Interviewer: The target is holo-[acyl-carrier-protein] synthase from Chlamydiota.

Target sequence: MEIIHIGTDIIEIQRIRKAIEKHGKHILNRLFTIKEQEYCLKKAHPFASFAARFAGKEAVAKALGTGIGKIVKWKDIEILKTSSQPEVFLAPHIPASTGINKVILSISHSQNYATATAIALA

Starting nanobody, numbered sequentially along the chain: QVQLVETGGGLVQAGGSLRLSCAASGNISSKYDLGWYRQAPGKQRELVAAISSDGEPSYADSVQGRFTISRDNAKNAVYLQMNSLTPEDTAVYFCNAERLSGLSGRNYPEYWGQGTQVTVSS

This is the structural model for those sequences.
């Protein structure tokens, strides 16, 4: 298995907090799947958890070589914690258009920032 | 730099209709989400309707079925058709444009219009 590309992103947690507080459920439904919303809302620090997934999706899209746009949309990337590490699930059209069906992800956050690094593998 | 200008507000009788238009003076790419917000005296600004960069509309519960949002990317414009108006729809209506991928960027591109008054008389 070969490393194809790497992507990284960092976000101020307060930017996510302010956007969610201003726009409510509209922004959550625009950026996150229902499963992601349910998971994040259960966390002690929901805004940090949302920010981490935002940064994760940006990092994944960069690792795919597309960024978020016409080919890869926000909810085409689902980030769930099904084990000790976050897992990336891609909508089926992404492997078809990019040749990449596996992306691994690492996420970290502090009080004020969330960051993510994604590696695309083929 | 983008400037947003709302038109189409005014005084209308309950049960009547208005069509709001918002024109951008700059280039609003297909990557921007567009929306209409309103603020009645003494209340917080609230989302009325939004249309994603993908063209997917969403509506506040209070206007669902009565209002229709649309966008014309060629004209850099967003529209709000408001039918079956009630006095509770009285507010200043604001046009909004934002690019969600900018939340993790150096600058968050978010633009607001000056607002247009809608007054619904009984």
């Amino acid at each position: 298995m070969e490393i194809i590309h790497i992507g990284t992103d960092i976000i101020e947690i307060q930017r996510i907090r302010k956007a969610i507080e201003k726009h409510g459920k509209h922004i959550l439904n625009r950026l996150f799947t229902i499963k992601e919303q349910e998971y994040c809302l259960k966390k002690a620090h929901p805004f940090a958890s949302f920010a981490a997934r935002f940064a994760g999706k940006e990092a994944v899209a960069k690792a795919l070589g597309t960024g978020i746009g016409k080919i890869v949309k926000w909810k085409d990337i689902e980030i769930l914690k099904t084990s000790s590490q976050p897992e990336v699930f891609l909508a089926p059209h992404i492997p078809a258009s990019t040749g990449i069906n596996k992306v691994i992800l690492s996420i970290s956050h502090s009080q004020n920032y969330a960051t993510a690094t994604a590696i695309a593998l083929a | 730099q983008v400037q947003l200008v709302e038109t189409g507000g005014g005084l209308v009788q309950a049960g009547g209709s208005l069509r709001l238009s918002c024109a951008a003076s700059g280039n609003i790419s297909s990557k921007y989400d567009l929306g209409w917000y309103r603020q009645a005296p003494g209340k917080q600004r609230e989302l009325v309707a939004a249309i994603s960069s993908d063209g997917e509309p969403s509506y506040a519960d209070s206007v669902q079925g009565r209002f229709t949002i649309s966008r014309d990317n060629a004209k850099n414009a967003v529209y709000l058709q408001m039918n079956s108006l009630t006095p509770e729809d009285t507010a200043v209506y604001f046009c909004n444009a934002e690019r969600l991928s900018g939340l993790s960027g150096r600058n968050y591109p978010e633009y607001w219009g000056q607002g247009t008054q809608v007054t619904v008389s009984s």

Designer: Every structure and every verdict on binding here comes from computation, not measurement.

Interviewer: What does the first candidate, D54E in the binder's CDR2, do?

Designer: Predicted affinity is about the same. Asp54 forms a salt bridge with the target's Lys73, while the longer Glu54 bridges to the target's Arg30 and rests against Lys73. Trading one charge pair for another seems to gain little, so the starting design remains the template.

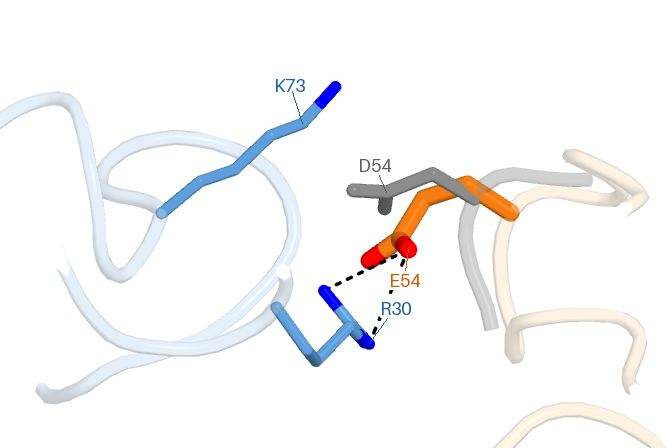
D54E beside target Arg30 and Lys73, with the old side chain gray, the new one orange and target residues blue. In every panel, a dashed line is a polar contact in that particular model; the text follows the consensus of the predictions, so the two can differ.

Interviewer: And S104F, in CDR3?

Designer: Predicted affinity falls sharply, and the complex cannot be modelled reliably. Ser104 hydrogen-bonds to the target's Asp9 and nestles against its Ile11 and Phe54. Phenylalanine lacks the hydroxyl and may be too bulky there.

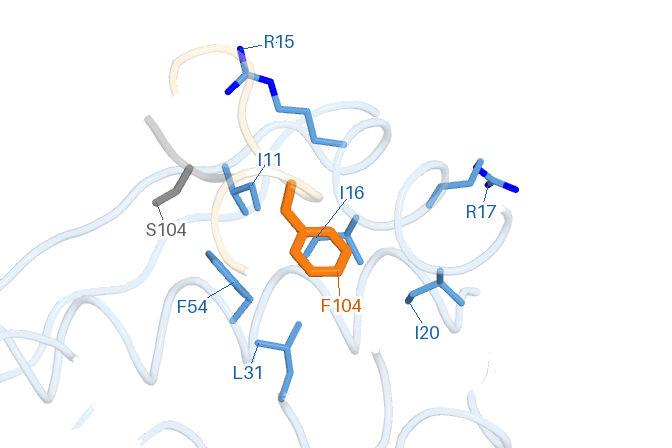
S104F overlaid on the template's pose, near target Ile11, Arg15 and Phe54.

Interviewer: What about S104Y together with its neighbor G105L?

Designer: Much lower predicted affinity, again without a trustworthy pose. Tyrosine has a hydroxyl, but much farther out than the one Ser104 offers the target's Asp9. Leucine adds bulk where the Gly105 backbone hydrogen-bonds to the target's Arg15. Either swap could be responsible.

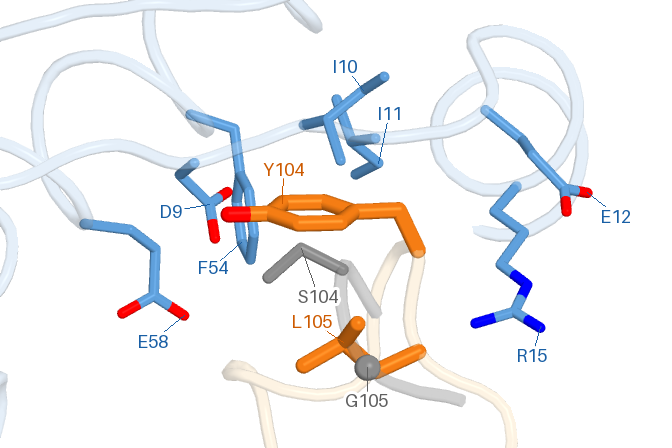
S104Y and G105L overlaid on the template's pose, near target Asp9, Ile11 and Arg15.

Interviewer: How does G105E fare?

Designer: Predicted affinity is higher, and this becomes the template. Glu105 keeps glycine's backbone hydrogen bond to the target's Arg15, and the binder's Gly102 gains one to the same arginine. Glutamate may steady the loop or suit the nearby positive charge, though no salt bridge appears.

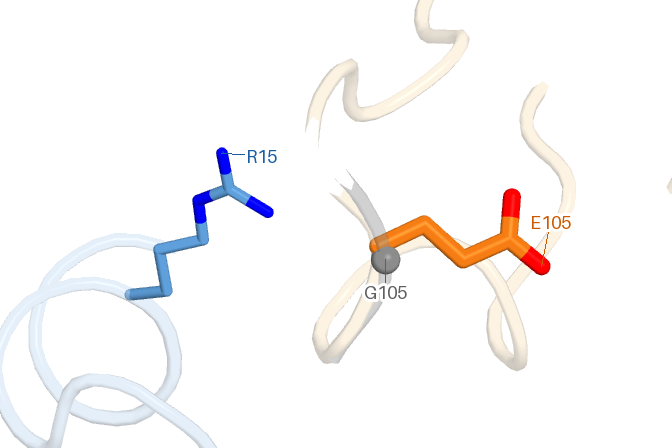
G105E beside target Arg15.

Interviewer: Suppose we combine D33W in CDR1 with Y108K in CDR3?

Designer: That candidate has far lower predicted affinity, and its placement is uncertain. Tryptophan cannot reproduce Asp33's salt bridge with the target's Arg30. Tyr108 only grazes the target's Arg15, but a lysine there could repel it.

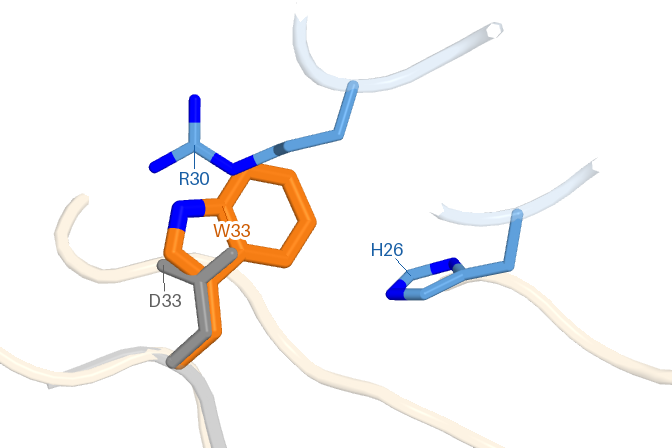
D33W overlaid on the template's pose, near target His26 and Arg30.

Interviewer: What happens with L103K, in CDR3?

Designer: Predicted affinity drops steeply, with no dependable pose. Leu103 lies against the target's Arg15, Ala19 and Phe54, and its backbone hydrogen-bonds to Arg15. Lysine would bring a positive charge into a largely nonpolar spot beside an arginine, which is probably costly.

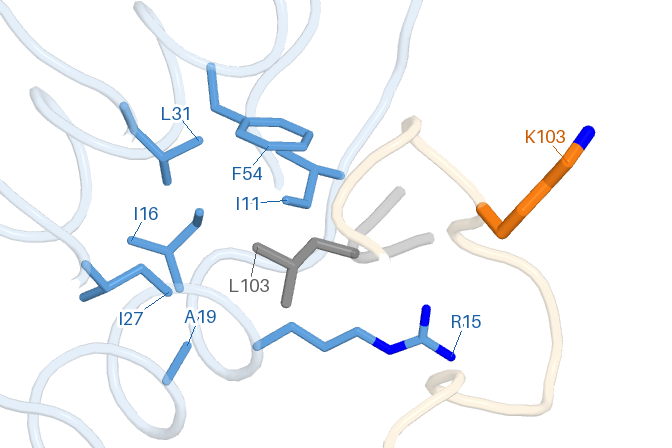
L103K overlaid on the template's pose, near target Arg15, Ala19 and Phe54.

Interviewer: And L100M, in the same loop?

Designer: Predicted affinity is lower. Leu100 sits against the target's Ile27, Arg30 and Leu31. Met100 keeps Ile27 and Leu31 and reaches the target's Trp74, but leaves Arg30, and the binder's Gly102 loses its bond to Arg15. Branched leucine may fill this helical surface better than flexible methionine.

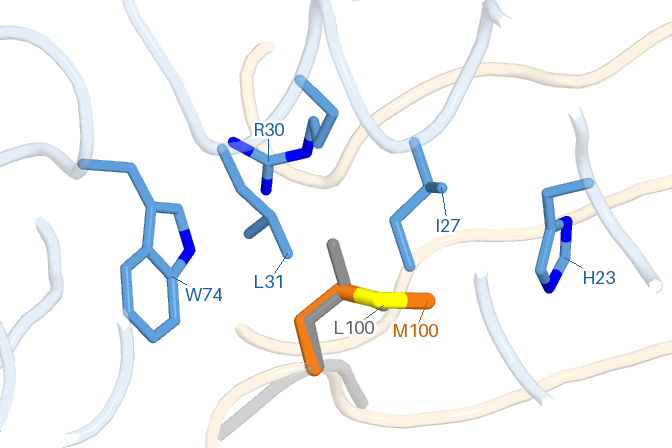
L100M among target Ile27, Arg30, Leu31 and Trp74.

Interviewer: What if D33W is paired with Y108T?

Designer: Predicted affinity is far below the template's, and the binding mode is unresolved. Threonine puts no charge near the target's Arg15, so repulsion there cannot explain this result. The lost salt bridge from Asp33 to the target's Arg30 is a suspect, but so is removing the Tyr108 ring.

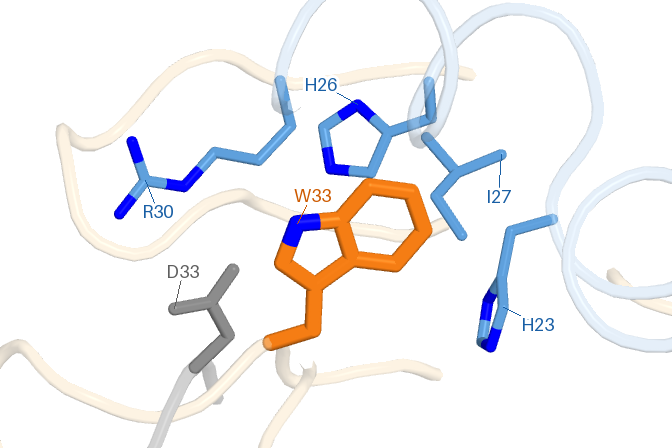
D33W with target His23, His26, Ile27 and Arg30.

Interviewer: How about L103E?

Designer: It lowers predicted affinity greatly, leaving no convincing pose. An acid might seem a match for the target's Arg15, but Leu103 also covers the target's Ala19 and Phe54. With both charges faring badly, this spot appears to need a nonpolar side chain.

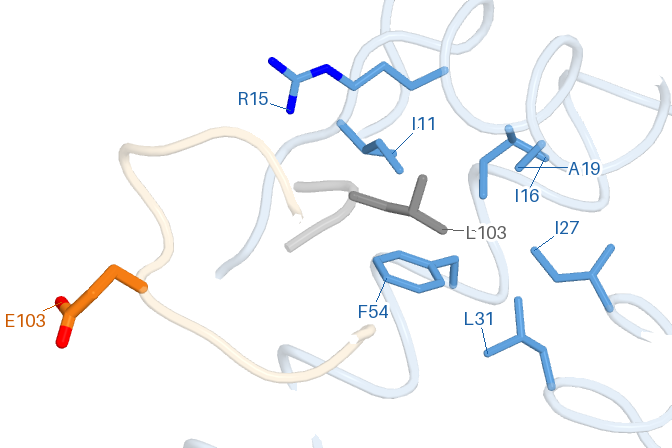
L103E overlaid on the template's pose, near target Arg15, Ala19 and Phe54.

Interviewer: And D33Y with Y108D?

Designer: Predicted affinity is much lower here too, and the docking is unreliable. An acid near the target's Arg15 does not make up for the changes. Every candidate that removes Asp33's salt bridge to Arg30 also replaces Tyr108, so their roles cannot be separated.

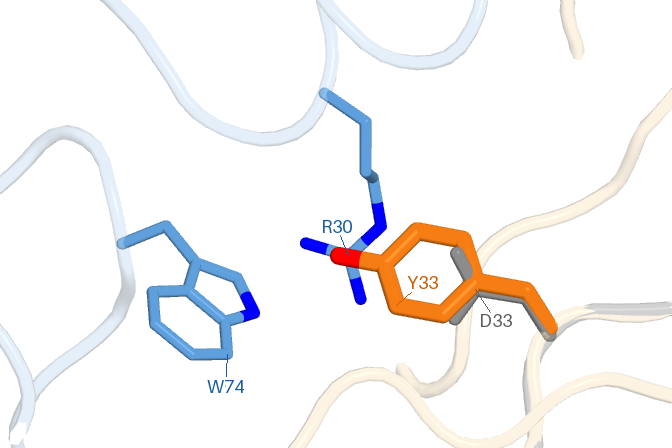
D33Y overlaid on the template's pose, near target Arg30 and Trp74.

Interviewer: Back in CDR2, what does D54H do?

Designer: It gives far lower predicted affinity. In the current template, Asp54 simply touches the target's Lys73. His54 keeps that contact and adds a hydrogen bond to the backbone of the target's Gly69. However, the binder's Ala50 leaves the target's His26, and Gly102 loses its bond to Arg15. Those losses, or removing an acid near Arg30 and Lys73, may outweigh the new bond.

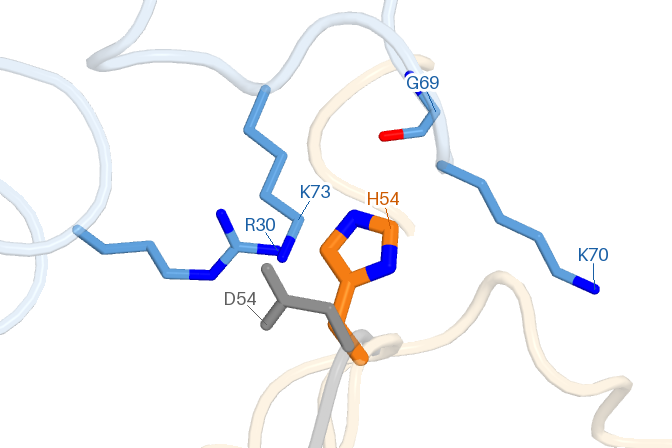
D54H near target Arg30, Gly69, Lys70 and Lys73.

Interviewer: What comes of L103F?

Designer: A large drop in predicted affinity. Phe103 keeps the backbone bond to the target's Arg15 and the contacts with Ala19 and Phe54, and adds the target's Ile11 and Ile16. But it no longer leans on Arg15, the binder's Ser104 leaves Ile11, and the Gly102 bond goes. The ring may disturb the loop, suggesting that shape matters as well as hydrophobicity.

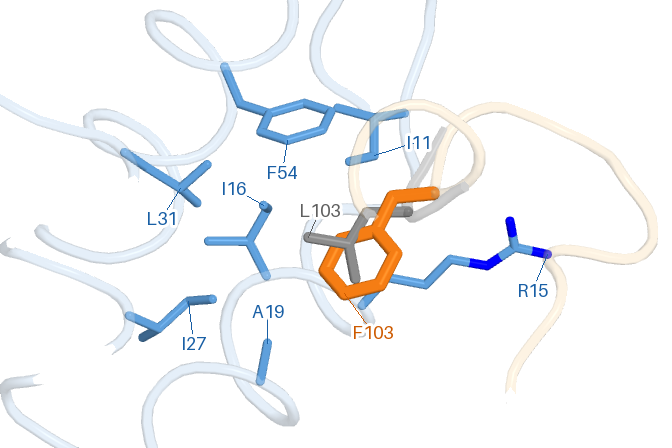
L103F among target Ile11, Arg15, Ile16, Ala19 and Phe54.

Interviewer: And S104A?

Designer: Predicted affinity is much lower. Ala104 still touches the target's Ile11 but cannot hydrogen-bond to its Asp9, and Gly102 again lets go of Arg15. New contacts from the binder's Leu103 to Ile11 and Trp112 to the target's Lys22 do not compensate. Since smaller and larger replacements both suffer, a short reach with a hydroxyl seems important.

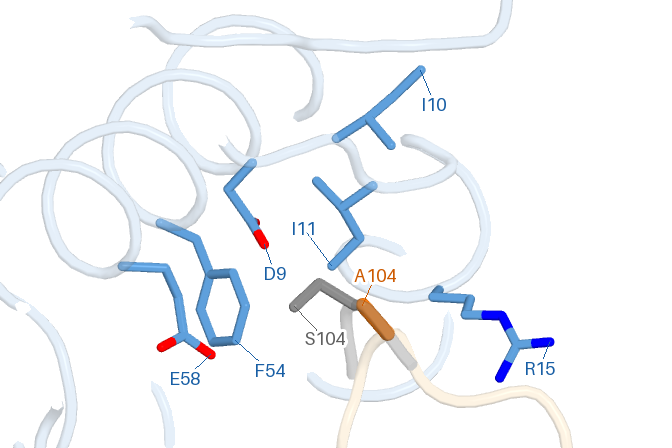
S104A near target Asp9, Ile11 and Phe54.

Interviewer: What about S101F, also in CDR3?

Designer: Predicted affinity plunges, and no pose is credible. Ser101 only brushes the target's Phe54, Glu58 and Trp74. Such light contact need not mean spare room, and a ring may not fit.

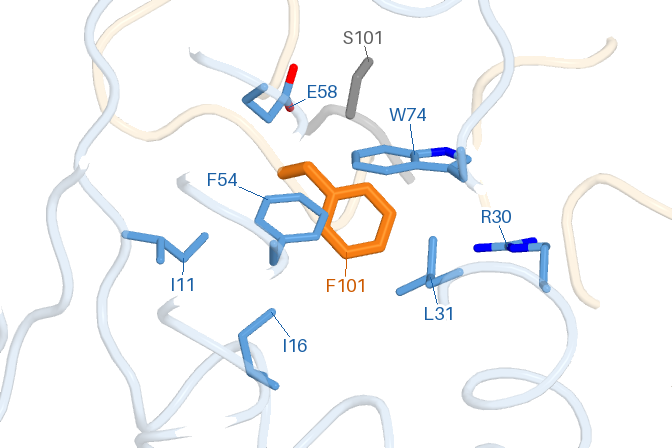
S101F overlaid on the template's pose, near target Phe54, Glu58 and Trp74.

Interviewer: How does D54E do alongside E98I in CDR3?

Designer: Predicted affinity is higher, making this the new template. Where Asp54 merely touched the target's Lys73, Glu54 forms salt bridges with both Lys73 and Arg30. Ile98 gives up glutamate's hydrogen bond to the target's His23 and hardly meets it, but the binder's Glu110 now bonds to that histidine. The binder's Asp33 gains a hydrogen bond to the target's His26, while Leu47 slips off His26 and Leu103 stops leaning on Arg15. D54E alone was neutral on an earlier template and E98I is never tested alone, so neither can take the credit.

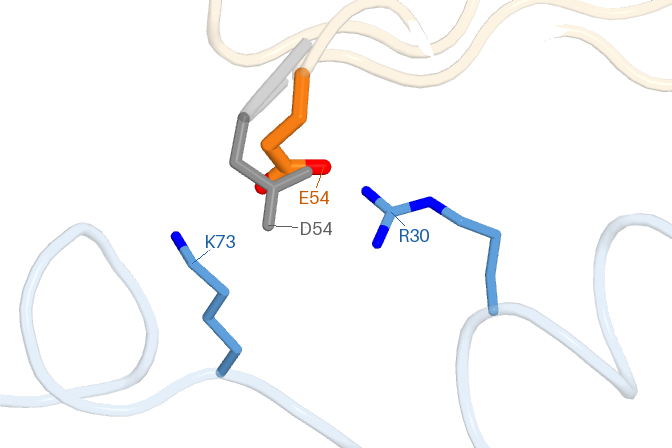
D54E beside target Arg30 and Lys73.

Interviewer: And S58D, in CDR2?

Designer: This candidate has higher predicted affinity and takes over as the template. Ser58 has only faint contact with the target's His26 by this stage, whereas Asp58 hydrogen-bonds to it and lies against it. A carboxylate is a good partner for a histidine NH, which may explain the gain. The binder's Leu47 returns to His26, although Asp33 loses its bond there and Ser52 leaves the target's Arg30.

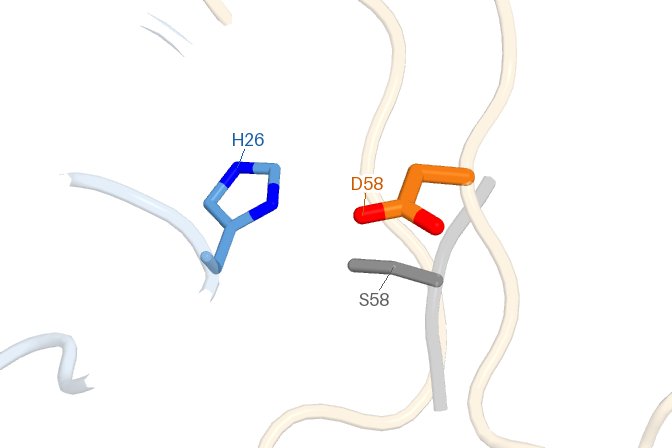
S58D beside target His26.

Interviewer: What does E110Q do, in CDR3?

Designer: Predicted affinity is far lower. Gln110 keeps the hydrogen bond to the target's His23 but loses Glu110's salt bridge with its Lys22. The binder's Asp58 also disengages from His26, while Asp33 regains its bond there, Ser52 returns to Arg30 and Ile98 settles against His23. The two side chains are similar in size, so the charge is probably what counts.

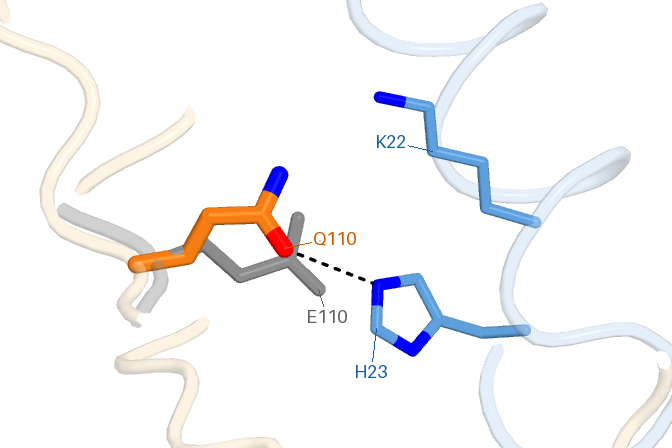
E110Q beside target Lys22 and His23.

Interviewer: Which design is best overall?

Designer: The one carrying G105E, D54E, E98I and S58D. Its predicted affinity is far higher than the starting design's, and its interface is modelled with confidence.

Final sequence: QVQLVETGGGLVQAGGSLRLSCAASGNISSKYDLGWYRQAPGKQRELVAAISSEGEPDYADSVQGRFTISRDNAKNAVYLQMNSLTPEDTAVYFCNAIRLSGLSERNYPEYWGQGTQVTVSS

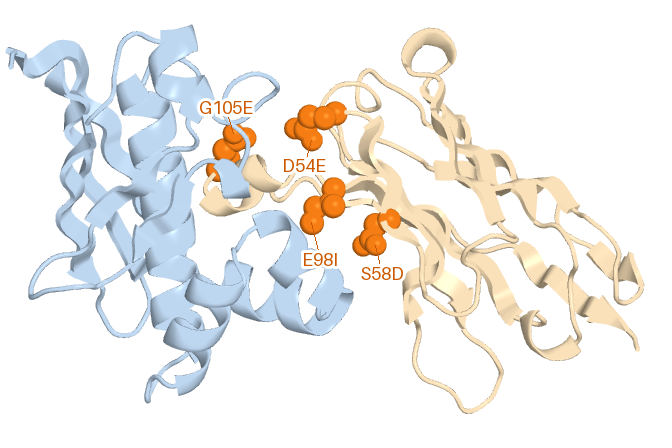
The final complex, with the target pale blue, the binder pale orange and side chains that differ from the start as orange spheres.

Interviewer: So what does this target want from a binder?

Designer: The predictions favor acids facing its basic residues and histidines: the binder's Asp33 and Glu54 at Arg30, Asp58 at His26, and Glu110 at Lys22 and His23. Framework residues support them, with Tyr37 and Trp112 at His23 and Leu47 at His26.

They also favor a closely fitted CDR3. Leu100 covers the target's Ile27, Leu31 and Trp74, Leu103 covers its Ala19 and Phe54, and Ser104 offers a hydroxyl to its Asp9. The backbones of Leu103, Glu105 and Arg106 hold the target's Arg15, with glutamate preferred to glycine at 105.

The swaps to avoid are rings at binder positions 101, 103 and 104, charges at 103, alanine at 104, methionine at 100, histidine at 54, loss of the charge at 110, and replacing Asp33 and Tyr108 together. In these models, new contacts often fail to pay when they come at the cost of existing ones.